The target was the bacterial chemotaxis protein CheY.

Target sequence: MSRTALIVDDALFIRSLLRSILEMSGYTVVAEAADGGEAVEKYREHAPDVTIMDIVMPLKNGITASIEILSHDEKANIVICSSYGSEEELKNAALMSGAKGVITKPFTAEKVREVVDGVLAEASPPLITEQVAPLP

Starting binder sequence: DRRRRRRRRRRNRRELRSEIRRFRRNRTLDFDDFLRFVSPFARYASEDRDLREAAEEVVEFFVELDRRGVPDEEFRENFFFALRFVEEILEQ

All structures and outcomes described here were computed, and none rests on a binding measurement.

The first round combined F61L, F81P and F85H. In the starting binder, Phe61 of helix 3 lay against target Phe13, Ile14, Leu17, Pro106 and Phe107. On binder helix 4, Phe81 covered target Leu17, Ser20, Ile21 and Met24, while Phe85 met target Leu12, Phe13 and Ser16. The changes were predicted to destabilize the complex severely and were dropped. No reliable binding mode emerged. Losing so much hydrophobic surface and putting proline into a helix could both have contributed.

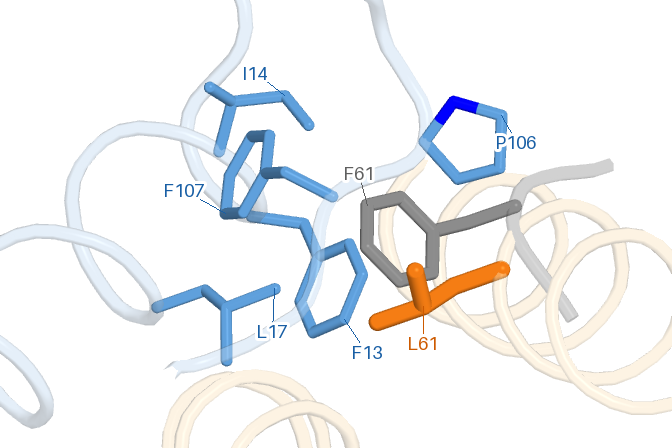
F61L is overlaid on the earlier pose near target Phe13, Ile14, Leu17, Pro106 and Phe107, with the old side chain gray, the new one orange and target residues blue. The close-ups each come from a single predicted structure, whose polar contacts are dashed; the description keeps to bonds found in a majority of the models.

Round 2 made R84K in binder helix 4, where the arginine only grazed target Ser20. Predicted binding was essentially unchanged, and the starting design remained the running best. Lysine grazed the same serine, as might be expected when one long, positive side chain replaces another at the rim of an interface.

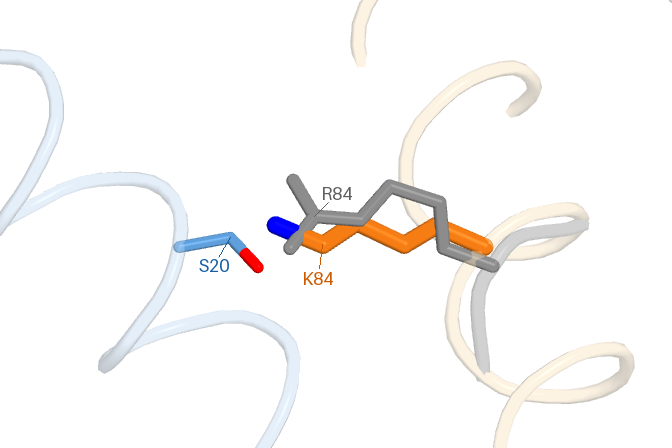
R84K is shown beside target Ser20.

Round 3 introduced E57D, V59R and E64D in binder helix 3. Glu57 had touched target Ala11 and Phe13 and hydrogen-bonded to the Phe13 backbone, Val59 had no persistent target contact, and Glu64 rested on target Pro106. This variant was predicted to bind more tightly and became the running best. Asp57 kept only the packing against Phe13, Arg59 made no lasting contact, and Asp64 stayed on Pro106. The contacts did not explain the gain, which could not be assigned to any one change.

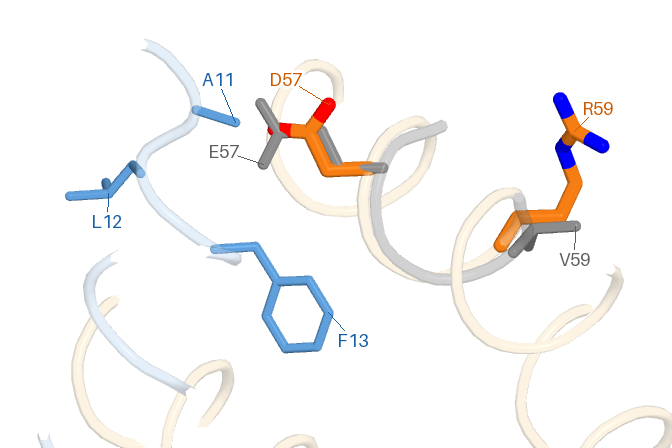
E57D and V59R are shown with target Ala11, Leu12 and Phe13.

In round 4, F61A removed the binder ring that spanned target Phe13, Ile14, Leu17, Pro106 and Phe107. A large destabilization of the complex was predicted, so Phe61 was retained. The variant could not be placed on the target with confidence. A methyl group probably left most of this hydrophobic patch unfilled, and because the change was made alone, it marked Phe61 as an anchor.

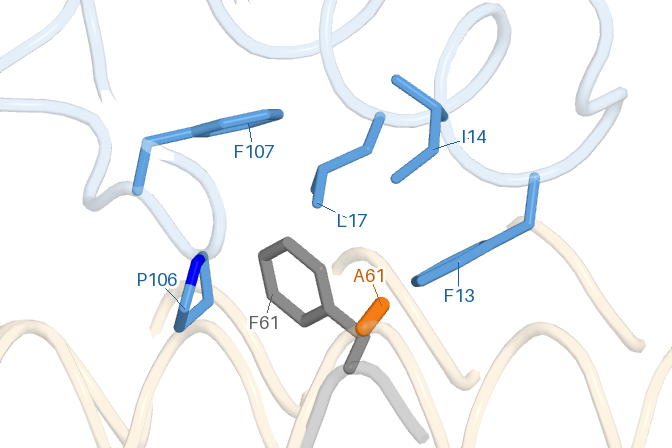
F61A is superimposed on the earlier pose among target Phe13, Ile14, Leu17, Pro106 and Phe107.

Round 5 tested E77L in binder helix 4, where the glutamate had only brushed target Ala109. The design was predicted to bind much more tightly and took over as the running best. Leu77 packed against target Met24, and binder Asn78 gained a hydrogen bond to the backbone of target Phe107. Replacing a carboxylate with a nonpolar group likely extended the hydrophobic interface and let the helix settle more closely.

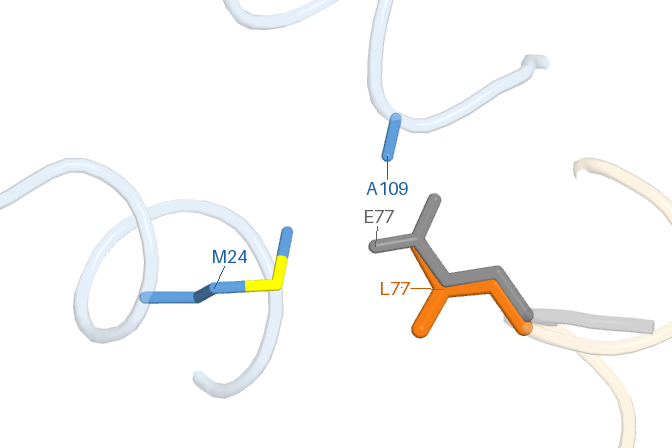
E77L is shown with target Met24 and Ala109.

The change in round 6 was V58I, at a binder helix 3 residue in contact with target Phe13. It made no appreciable difference to predicted binding and was not adopted. Ile58 still met Phe13, but binder Phe62 lost its contact with that ring. The extra carbon may simply have redistributed the packing.

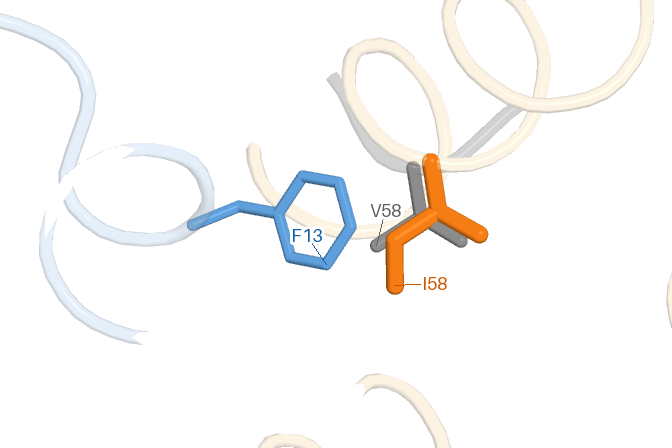
V58I is shown against target Phe13.

Round 7 brought together F61G, R68W and L77W. Binder Phe61 had filled the patch between target Phe13 and Phe107, and Leu77 had touched target Met24. Arg68, in binder helix 3, had lain on target Pro106 and hydrogen-bonded to its backbone and to target Thr104. The variant was predicted to bind far more weakly and was discarded. Its position on the target was uncertain. Given the alanine result, glycine at position 61 could have sufficed to cause this, so the tryptophans could not be judged.

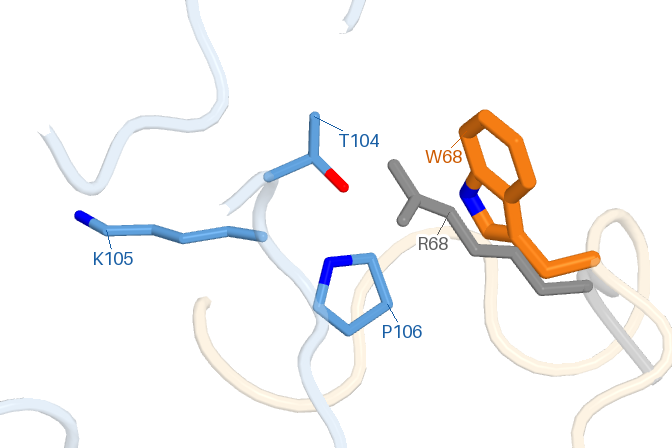
R68W is laid onto the earlier pose beside target Thr104, Lys105 and Pro106.

Round 8 applied R68I, V70S and F81H. Binder Arg68 had bonded to target Thr104 and Pro106, Val70 in the following loop had touched target Thr108, and Phe81 had covered target Leu17, Ser20, Ile21 and Met24. Together the changes were predicted to destabilize the complex greatly, and none was kept. Ile68 touched Pro106 without hydrogen bonds, and Ser70 made no stable contact. His81 shifted to target Phe13 and Leu17, bonding to Ser16 and to the Ser16 and Leu17 backbones. Binder Asp57 also lost target Phe13, and binder Glu74 moved away from target Glu110. The new hydrogen bonds apparently did not offset these scattered losses.

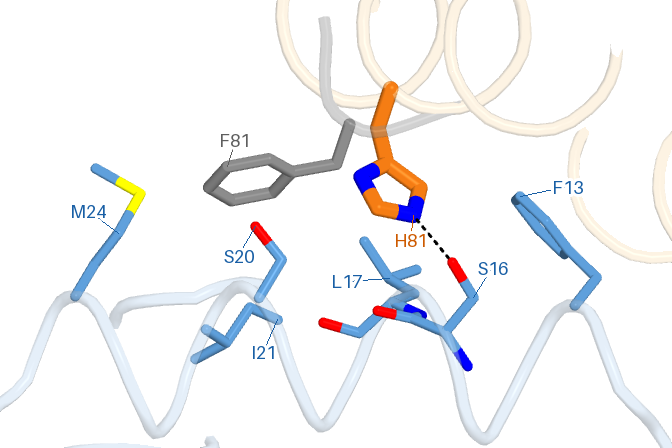
F81H is shown with target Phe13, Ser16, Leu17, Ser20, Ile21 and Met24.

F61D, F81Y and A82E followed in round 9. Binder Phe61 and Phe81 had shared target Leu17 within their hydrophobic patches, and Ala82 of helix 4 had sat against target Phe13. Binding was predicted to be much weaker, leaving the running best in place. No dependable arrangement of the two chains was found. Burying carboxylates against nonpolar side chains is costly and was a plausible cause, although the effect of the tyrosine could not be separated.

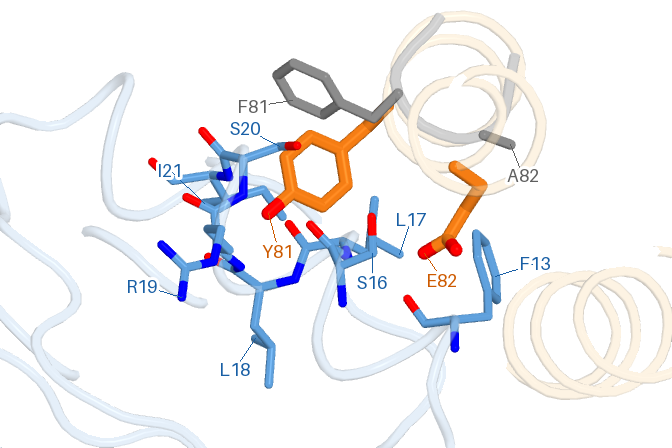
F81Y and A82E are overlaid on the earlier pose near target Phe13, Ser16, Leu17, Ser20 and Ile21.

Round 10 comprised V58L, R68M and E74A. Binder Val58 had touched target Phe13, and Arg68 had bonded to target Thr104 and Pro106. Glu74 of binder helix 4 had rested on target Thr108 and bonded to the backbones of target Ala109 and Glu110, close to the latter's negative charge. The set was predicted to destabilize the complex and was not carried forward. Leu58, Met68 and Ala74 still packed against Phe13, Pro106 and Thr108, respectively, but the hydrogen bonds were gone. Their loss may have outweighed any relief of charge repulsion.

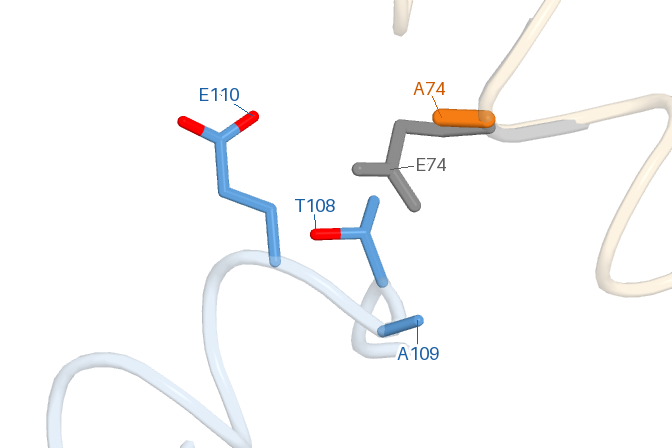
E74A is shown with target Thr108, Ala109 and Glu110.

Round 11 made D57I, V70S and N78F. Binder Asp57 had contacted target Phe13, and Val70 had contacted target Thr108. Asn78 of binder helix 4 had touched target Leu17 while bonding to the Phe107 backbone. A sharp loss of complex stability was predicted, and the changes were set aside. The model gave no trustworthy placement. Phenylalanine could not make the asparagine's side-chain hydrogen bond and may have crowded the site, but the other changes could also have been responsible.

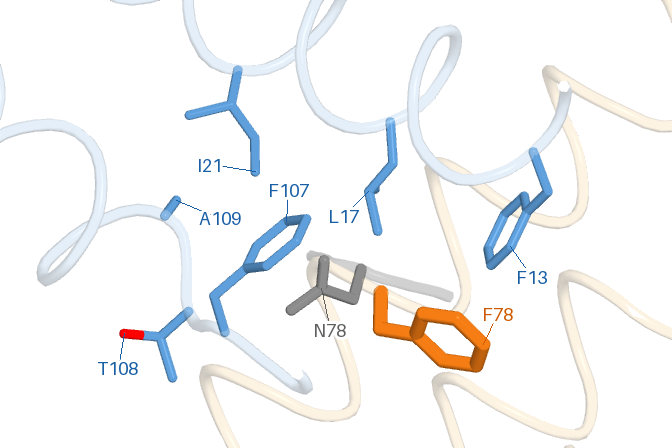
N78F is superimposed on the earlier pose with target Phe13, Leu17, Ile21, Phe107, Thr108 and Ala109.

In round 12, F81L replaced the binder ring lying across target Leu17, Ser20, Ile21 and Met24. The variant was predicted to bind about as tightly as the running best, which was retained. Leu81 reached only Leu17 and Ser20, and binder Asn78 lost its contact with Leu17. This suggested that a smaller hydrophobic residue was adequate here.

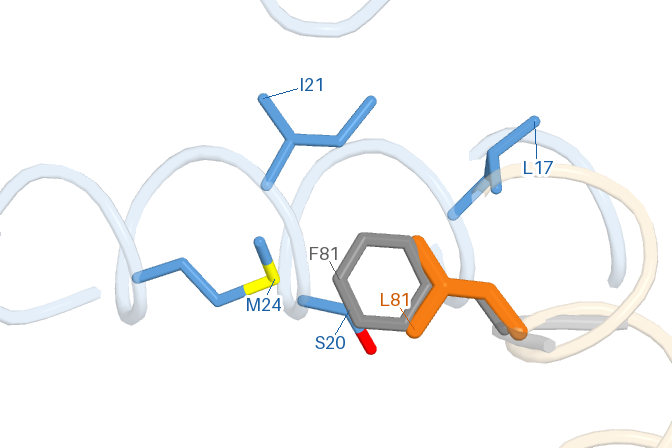
F81L is shown with target Leu17, Ser20, Ile21 and Met24.

Round 13 examined F61H, exchanging the binder ring that met target Phe13, Ile14, Leu17, Pro106 and Phe107. This design was predicted to bind more weakly and was not kept. His61 held Phe13, Leu17 and Pro106 but lost Ile14 and Phe107. Binder Phe62 also left Phe13, and binder Asn78 lost both Leu17 and its bond to Phe107. The smaller, more polar ring seemed to fill the site only partly, though better than alanine had.

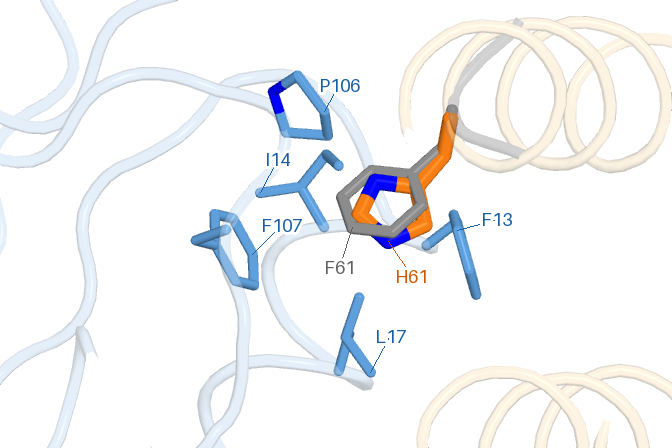
F61H is shown among target Phe13, Ile14, Leu17, Pro106 and Phe107.

The single change in round 14, D57Y, altered a binder residue that lay against target Phe13. It was predicted to destabilize the complex strongly, and Asp57 stayed. With no credible binding mode to inspect, the cause remained unclear. A position that had accommodated glutamate and aspartate may have lacked room for a bulky ring.

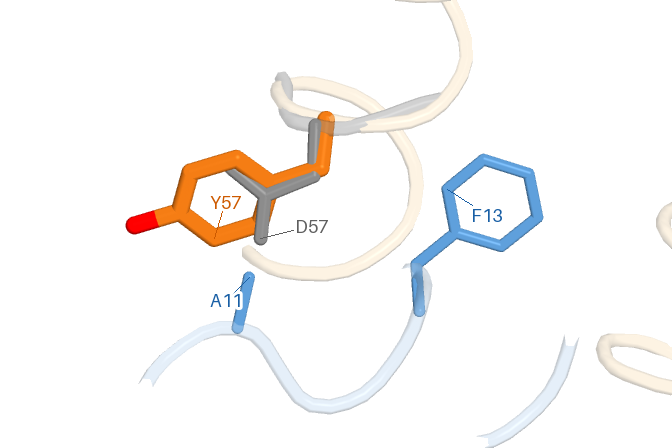
D57Y is laid onto the earlier pose beside target Ala11 and Phe13.

Round 15 introduced F62I in binder helix 3, where the phenylalanine also touched target Phe13. Far weaker binding was predicted, and the change was dropped. The binder's placement became uncertain. Since the Phe13 contact had disappeared without penalty in round 6, the ring may have mattered more for supporting the binder's own helices, a role that β-branched isoleucine might fill poorly.

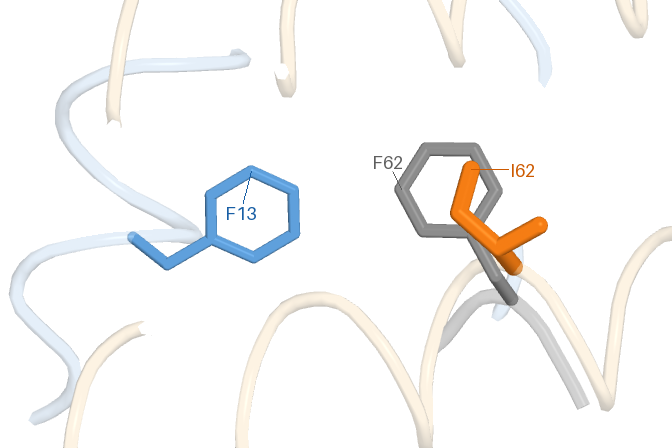
F62I is overlaid on the earlier pose next to target Phe13.

Round 16 tested A54S at a binder helix 3 position with no sustained target contact. The change was predicted to stabilize the complex and entered the running best. Ser54 made only glancing contact with target Leu12, too little to explain the improvement.

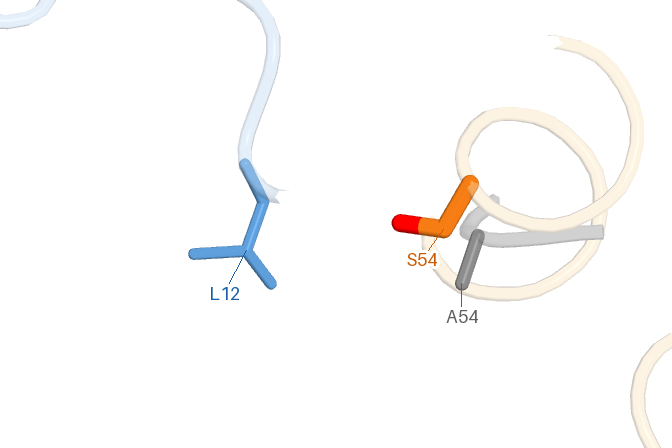
A54S is shown near target Leu12.

The best design overall carried A54S, E57D, V59R, E64D and E77L. It was predicted to bind much more tightly than the starting design, with a confidently modelled interface.

Final binder sequence: DRRRRRRRRRRNRRELRSEIRRFRRNRTLDFDDFLRFVSPFARYASEDRDLRESAEDVREFFVDLDRRGVPDEEFRLNFFFALRFVEEILEQ

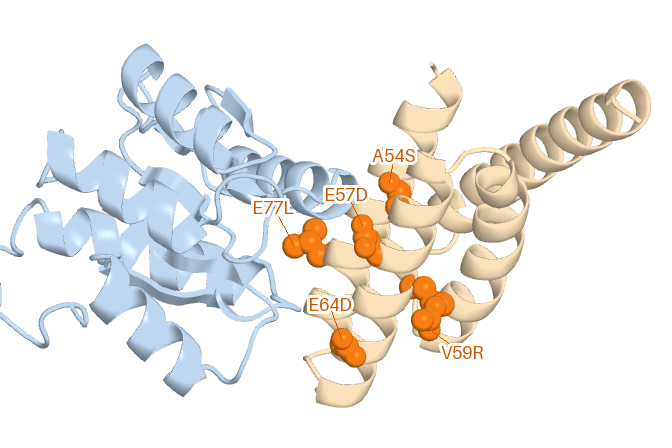
The whole final complex is shown with the target pale blue, the binder pale orange and the side chains that differ from the start as orange spheres.

The predictions favored a hydrophobic binder face over target Phe13, Leu17 and Met24, anchored by phenylalanine at binder position 61, which also reached target Ile14, Pro106 and Phe107. They favored phenylalanine at binder position 62, leucine over glutamate at 77 and serine over alanine at 54. Position 81 accepted phenylalanine or leucine, and 58 accepted valine or isoleucine, while Ala82 and Phe85 completed the packing around target Phe13. Along target Thr104 to Glu110, the favored designs kept the hydrogen bonds of binder Arg68, Glu74 and Asn78 and the packing of Val70, although these positions were only changed in combination. The predictions argued against small or polar residues at binder position 61, isoleucine at 62 and tyrosine in place of the short, acidic Asp57.